# Designing a minibinder against a DUF3757 domain-containing protein

The target is a DUF3757 domain-containing protein from Enterobacterales.

Target sequence: MKKAFTFIAAAMLFSSNVHADQKEKDTEHCPQLDKITEVGTGVYRASGNNGEWIGTTQDALLKSNKIHSFNSASILQENSSSPMKFQNCSYNLGRGKQVQLRFTLNNSQDYTVKTVGKHWQKGPGPFGLTEYFCENTSPENCEFTIVK

Starting binder sequence: MSDFEEELEKMSDEELLAVLEVMNKRGMSSSKAAQELKERLARVPSSSVSPELYQRMDNLIDAEWEAFRERRRRQ

Here is the predicted structure of the unmutated complex.
Amino acid sequence: MKKAFTFIAAAMLFSSNVHADQKEKDTEHCPQLDKITEVGTGVYRASGNNGEWIGTTQDALLKSNKIHSFNSASILQENSSSPMKFQNCSYNLGRGKQVQLRFTLNNSQDYTVKTVGKHWQKGPGPFGLTEYFCENTSPENCEFTIVK
Amino acid sequence: MSDFEEELEKMSDEELLAVLEVMNKRGMSSSKAAQELKERLARVPSSSVSPELYQRMDNLIDAEWEAFRERRRRQ
């Protein structure tokens, strides 16, 4: 009887895809909760791959407030031929408050985006526009690519 | 008339220019609200909007967004 060595060799060759398949350098996602720092009262920051996340609370009390959960991410599109504009990643704070983090690309360059992954839904958005929204998932699943 | 539309009715031309600038930056130029602002401001001279006023109107737009999300969740 012949040995099935061909079967083993073929499997090992195709298993090597781990070292070549990573995300594009232009991919961003909503920051995980433990990566967001309150750097001043009511001011929240996190690092992105090619920029920075910044949000400021609208709460007039201006007291320190802990991020408790991720709410959702939002992208707008004016019509089916328009570029998509990233809006925010929204987080719930204590006392029923929220903060929206915005992504600023390095050197404050203008940018547009495309959704990445299966966690984005499309539907009617505010102002009668199309929204792509990402909710009921971990913030790192709300991925998008930067289109300069 | 929505609460957002009622707020716009009370704003000065300078404030409305700031709202329109925010809406253009965020990709909302074709919205009904942005088109109505363009008509209303057609004869108003262009002027620079202070960063502080821009930020206030940017926050107003985010507040409307949160209101929209809340309404959607109630359905």

All structures and binding effects described here are predicted by computation, and none has been measured.

## Design 1: E21K

Would you keep the E21K variant or drop it?

Result: Either way; predicted binding hardly shifts. Binder position 21, in helix 2, makes no lasting contact with the target as glutamate or lysine, which may explain why reversing its charge matters so little here. The starting binder remains the template, the best design so far.

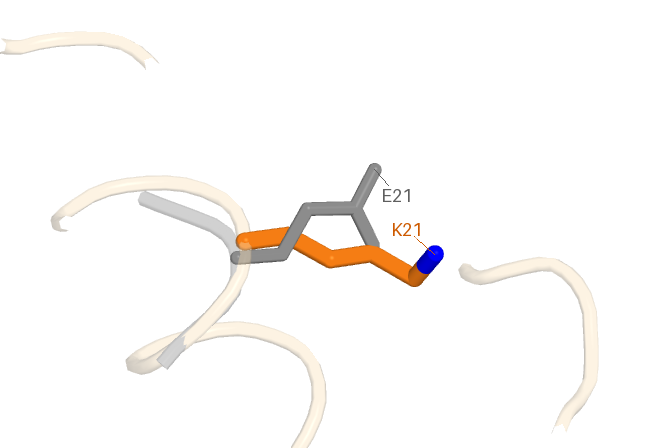
E21K, with no target residue near enough to draw; close-ups show old side chains in gray, new ones in orange and target residues in blue. Dashes in these pictures mark polar contacts in a single prediction; the discussion ignores those that don't recur across predictions.

## Design 2: M28N

Is M28N harmful or helpful?

Result: Very harmful, the prediction says. In the template, the binder's loop residue M28 rests against target L76, F127 and L129. Asparagine is shorter and polar, probably a poor match for this hydrophobic patch, and the variant cannot be placed reliably on the target. M28 stays.

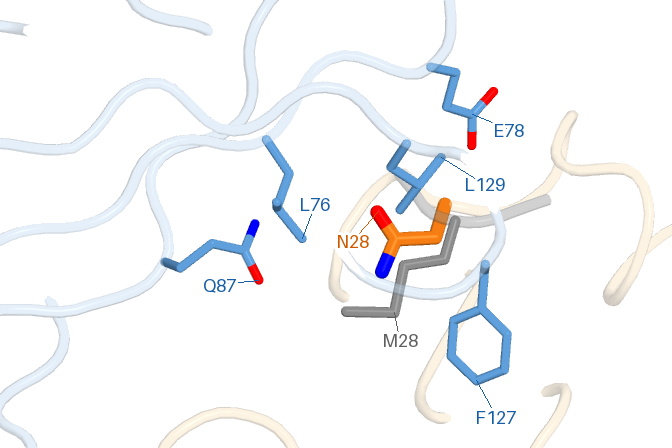
M28N with target L76, E78, Q87, F127 and L129.

## Design 3: N59R

Should N59R be considered a gain-of-binding variant?

Result: No, its predicted effect is about neutral. Binder N59, in helix 4, forms a backbone hydrogen bond with target Q58. Arginine keeps that bond and also lies against Q58, but the added contact brings no clear benefit. The template is unchanged.

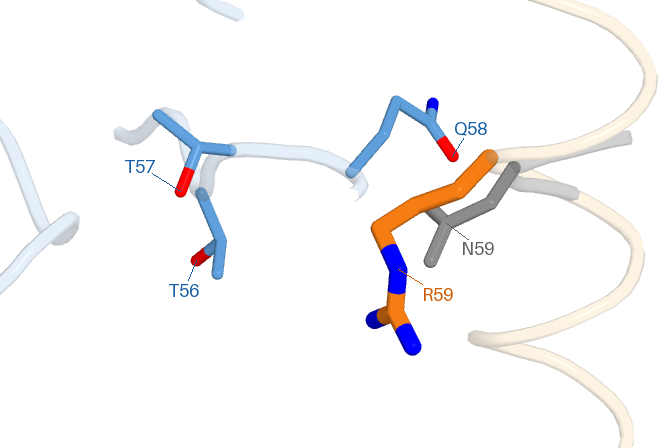
N59R with target T56, T57 and Q58.

## Design 4: G27H

Would you keep the G27H variant or drop it?

Result: Drop it; predicted binding suffers. The binder's loop residue G27 grazes target E78, K85 and L129, whereas histidine brushes only K85. Nearby, binder K25 loses its salt bridge to target D110, R26 a hydrogen bond to target Q87, and S30 its backbone bond to target E78. The loop may need glycine's small size or backbone freedom.

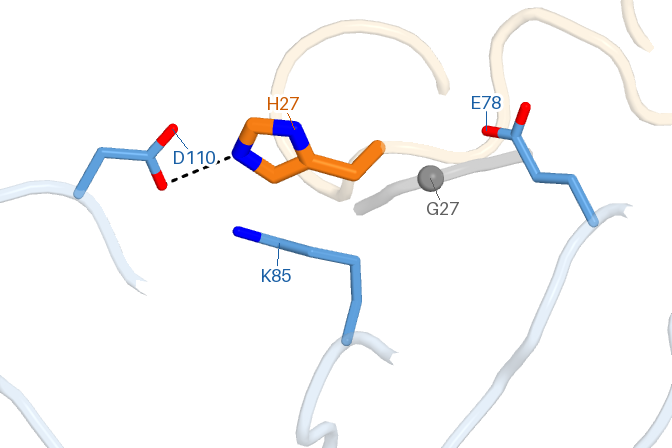
G27H with target E78, K85 and D110.

## Design 5: F68L

Is F68L harmful or helpful?

Result: Strongly harmful, going by the model. Binder F68, in helix 4, lies over target G125 and P126. Leucine still reaches both, but the distant binder residues K25, R26 and S29 lose polar links to target D110, Q87 and E78. A flat aromatic ring may seat against glycine and proline better than a branched chain, steadying the whole binder. F68 stays.

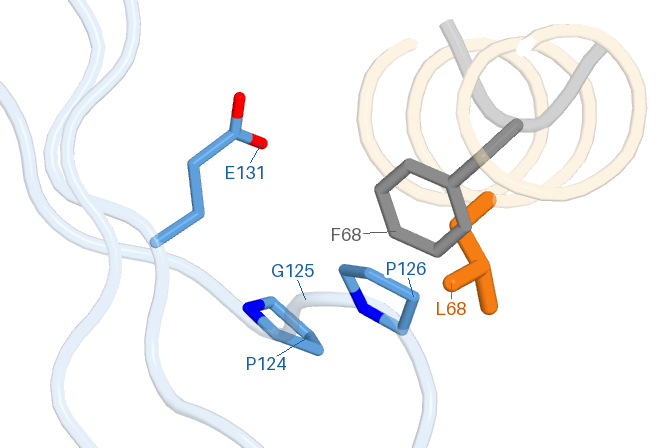
F68L with target P124, G125, P126 and E131.

## Design 6: S30A+N59R+E66I

Should S30A+N59R+E66I be considered a gain-of-binding variant?

Result: Yes, it is predicted to gain binding and becomes the template. In the binder's loop, A30 keeps the backbone bond to target E78 and replaces serine's side-chain bond with nonpolar contact. In helix 4, R59 leans on target Q58 without the earlier backbone bond. I66 gives up glutamate's hydrogen bonds to target S90, Q98 and Q100 but stays against both glutamines, while binder R69 moves a hydrogen bond from target S74 to Q98.

Nonpolar groups may suit these spots because they cost less to strip of water. N59R alone was neutral, which points toward the other mutations or the combination, but none can be singled out.

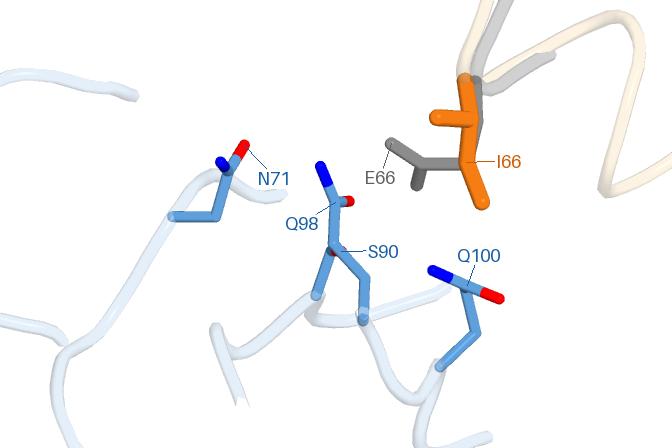
E66I with target N71, S90, Q98 and Q100.

## Design 7: E70P

Would you keep the E70P variant or drop it?

Result: Drop it; predicted binding falls sharply. Binder E70 only skims target Q98, yet with proline no dependable binding arrangement emerges. Proline lacks the backbone NH that a helix needs, so it probably distorts helix 4 beside the interface residues F68, R69 and R72.

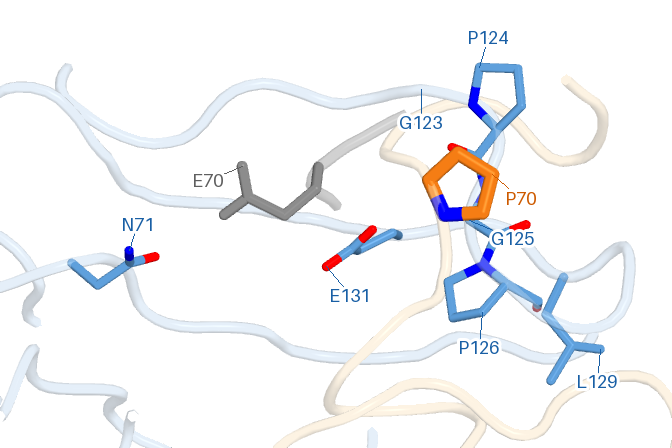
E70P laid onto the template's pose, with target N71, P124, G125, P126 and E131.

## Design 8: S29N

Is S29N harmful or helpful?

Result: Severely harmful, as modelled. The binder's loop residue S29 makes a backbone hydrogen bond with target E78, and with asparagine the binder's position becomes uncertain. A backbone bond need not depend on the side chain, so the contacts leave this unexplained, though the loop may have little spare room. S29 stays.

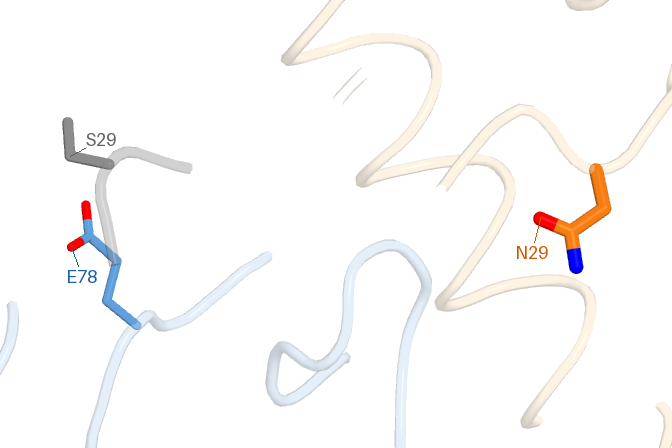
S29N laid onto the template's pose, with target E78.

## Design 9: R26T+K32G+E64I

Should R26T+K32G+E64I be considered a gain-of-binding variant?

Result: No, a large loss of binding is predicted, and the template stands. In binder helix 2, T26 keeps the backbone bond to target Q87 but loses arginine's side-chain bond; it also removes a positive charge near target R102. G32 in helix 3 still grazes target F127, and I64 in helix 4 lies against it as glutamate did.

Binder A30 and W65 lose hydrogen bonds to target E78 and E131, while binder R69 swings from target Q98 toward S74, N88 and S90. Lost bonds, or a helix loosened by glycine, may outweigh any relief of charge repulsion, but the cause is not isolated.

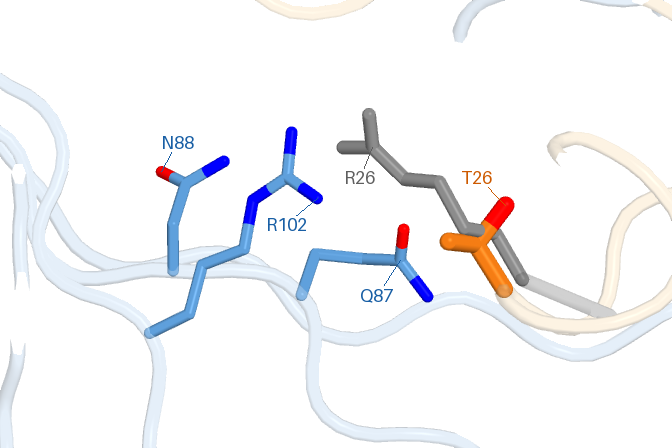
R26T with target Q87, N88 and R102.

## Design 10: W65F

Would you keep the W65F variant or drop it?

Result: Keep it; predicted binding improves, making this the new template. Binder W65, in helix 4, hydrogen-bonds to target S74 and E131 and also touches L76, Q87 and P126. Phenylalanine gives up those bonds and the E131 contact, but stays against the others and reaches target F127.

The smaller ring may let the binder settle more snugly. In keeping with that, binder M28 gains a backbone bond to target E78, R69 comes to rest on target S72, and R72 gains a salt bridge to target E135.

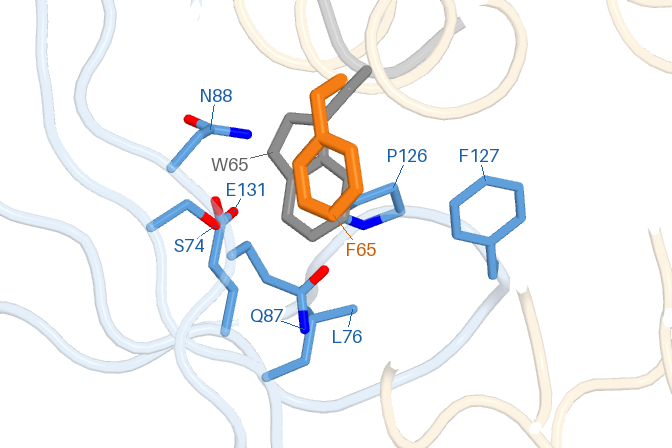
W65F with target S74, L76, Q87, P126, F127 and E131.

## Design 11: I61N+D62E+F68L

Is I61N+D62E+F68L harmful or helpful?

Result: Very harmful, by prediction, so the template is retained. In binder helix 4, I61 touches target F127, D62 touches Q100, and F68 covers P124, G125 and P126. The variant has no trustworthy placement. F68L was damaging alone in an earlier template, and a polar asparagine beside F127 may add to the harm. The effect of lengthening D62 cannot be separated out.

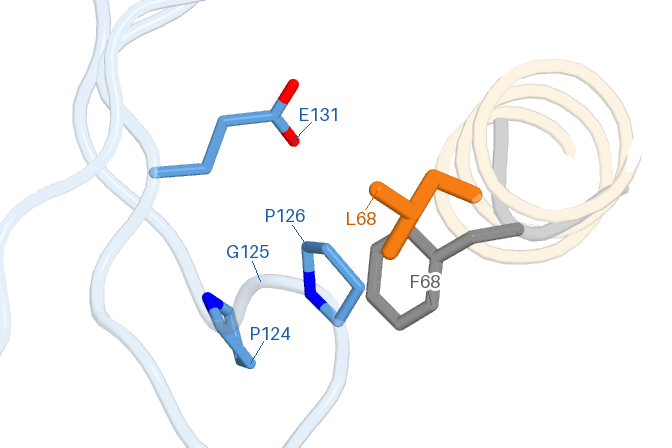
F68L with target P124, G125, P126 and E131.

## Design 12: M23I+F68I+R72E

Should M23I+F68I+R72E be considered a gain-of-binding variant?

Result: No, it is expected to lose binding badly and is set aside. Binder M23, in helix 2, meets target F127. In helix 4, F68 covers target P124 to P126, and R72 lies on F133 while forming salt bridges with E131 and E135. The variant finds no convincing fit. E72 would face like charges, I68 lacks the ring, and I23 is more rigid than methionine; any of these could contribute.

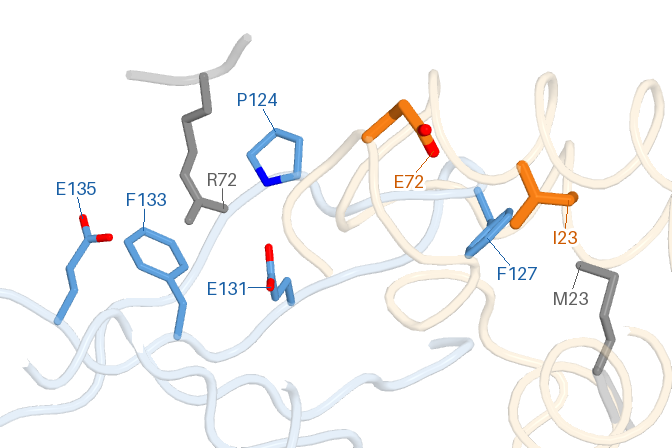
R72E and M23I laid onto the template's pose, with target P124, F127, E131, F133 and E135.

## Design 13: N24F+Y54P+D58H

Would you keep the N24F+Y54P+D58H variant or drop it?

Result: Keep it; computed binding improves, and it takes over as the template. Binder positions 24, in helix 2, and 54, early in helix 4, have no persistent target contact before or after. Further along helix 4, H58 lies against target R102 in place of aspartate's salt bridge. Binder S29 gains a hydrogen bond to target E78, and K25 loses its salt bridge to target D110.

Histidine can stack against arginine, and proline is often tolerated near the start of a helix. Still, the contacts do not reveal which mutation helps.

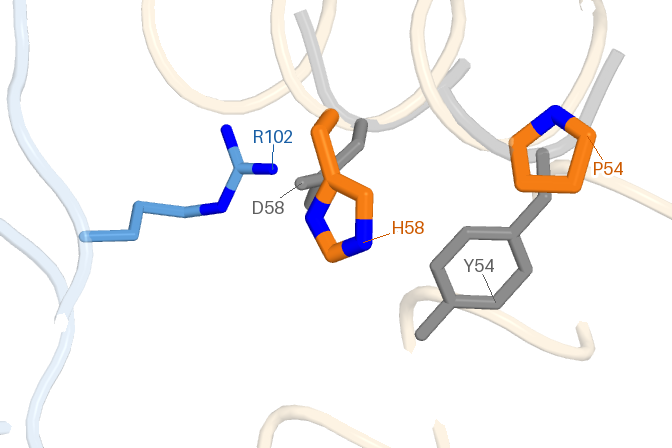
D58H and Y54P with target R102.

## Design 14: E21K+K32R+Q35I

Is E21K+K32R+Q35I harmful or helpful?

Result: Highly harmful in the model, so the template holds. The binder shifts on the target. Its K21 and F24 now meet target F127, while F4 and M23 lose that contact and R26 loses its backbone bond to target Q87. In binder helix 3, position 32 goes from brushing target F127 to brushing S108 and D110, and position 35 still has no stable contact. The new arrangement seems to hold F127 less well.

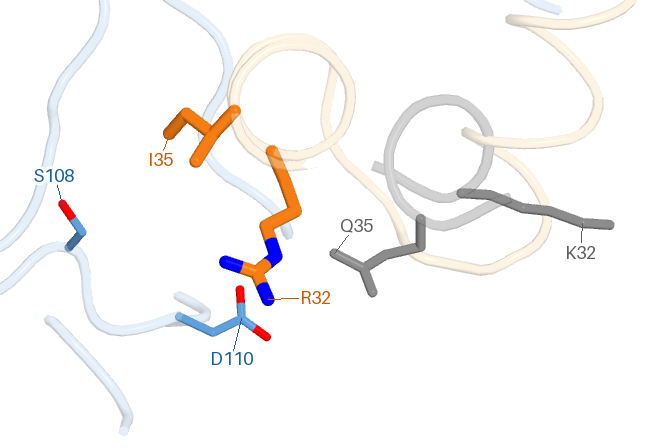
K32R and Q35I, with the old binder laid onto the new pose, beside target S108 and D110.

## Design 15: E21K

Should E21K be considered a gain-of-binding variant of the current template?

Result: No, predicted binding drops steeply, and E21 stays. Again binder K21 and F24 replace F4 and M23 against target F127, and binder R26 loses its backbone bond to target Q87. E21K is therefore enough to produce a loss like that of design 14.

The same mutation was neutral in design 1, so its effect depends on the surrounding sequence. Perhaps F24, absent then, joins lysine in offering F127 a competing surface.

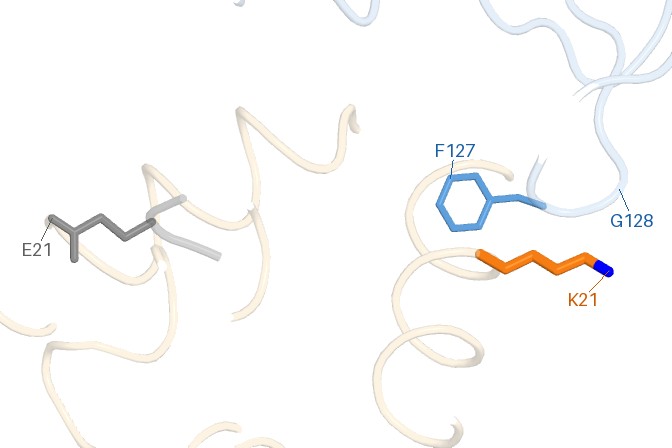
E21K, with the old binder laid onto the new pose, beside target F127 and G128.

## Design 16: A34S

Would you keep the A34S variant or drop it?

Result: Drop it; predicted binding suffers heavily. Binder position 34, in helix 3, has no sustained target contact as either residue, so the interface offers no explanation. Serine is more polar and less helix-favoring than alanine and might unsettle the binder's own fold.

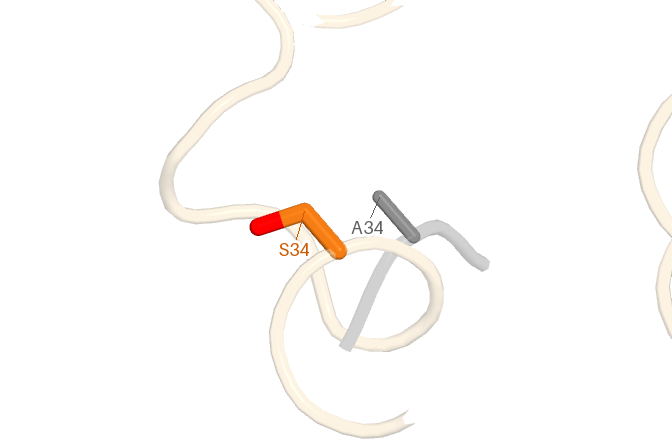
A34S, with no target residue near enough to draw.

## Design 17: I61E

Is I61E harmful or helpful?

Result: Very harmful, according to the prediction. Binder I61, in helix 4, presses against target F127, and with glutamate no reliable complex is obtained. Burying a charge against an aromatic ring is probably costly. The loss in design 11, which included I61N, is also consistent with a need for a hydrophobic side chain here. I61 stays.

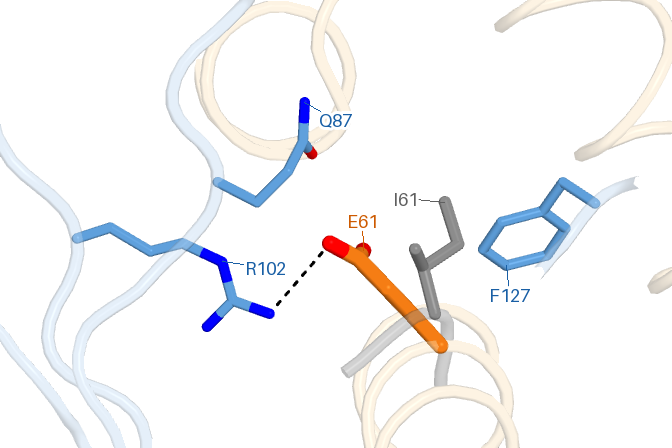
I61E with target Q87, R102 and F127.

## The best design overall

Design 13 is the best, carrying N24F+S30A+Y54P+D58H+N59R+W65F+E66I. It is predicted to bind far better than the starting binder, and its interface is modelled with confidence.

Final binder sequence: MSDFEEELEKMSDEELLAVLEVMFKRGMSASKAAQELKERLARVPSSSVSPELPQRMHRLIDAEFIAFRERRRRQ

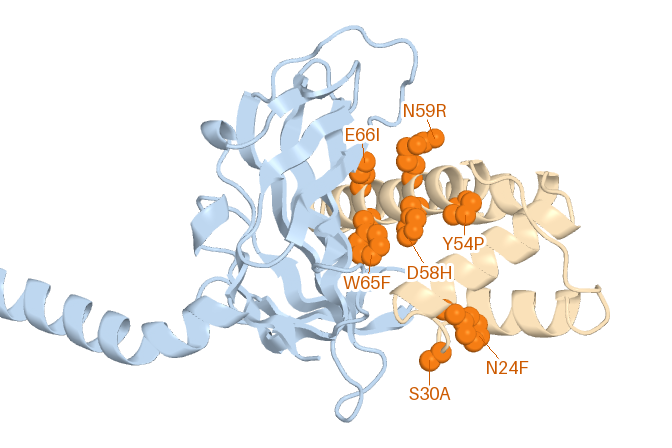
The whole final complex, with the target in pale blue, the binder in pale orange and side chains that differ from the start as orange spheres.

## What this target wants from a binder

The predictions favor a largely hydrophobic cradle for target F127, formed by binder F4, M23, M28, S31, I61 and E64, with M28 also covering target L76 and L129. Positions 28 and 61 appear to need nonpolar side chains. Phenylalanine is preferred to tryptophan at binder 65, against target S74, L76, Q87 and P126, and to leucine at 68, over target P124 to P126.

Around this core, the models favor small residues at binder 27, 29 and 30, in the loop that hydrogen-bonds to target E78. The best design also pairs binder R26 with target Q87, D62 with R102, R69 with S72, and R72 and R73 with the acidic patch of E131 and E135, though none of these was tested alone. Binder A30, H58 and I66 suggest that close contact can replace some polar bonds, but each arrived alongside other mutations.

The predictions argue against polar replacements at binder 28 and 61, larger residues at 27 and 29, removal of the ring at 68, and proline at 70. Positions away from the interface also need care: in the best design, they favor keeping A34 over serine and E21 over lysine.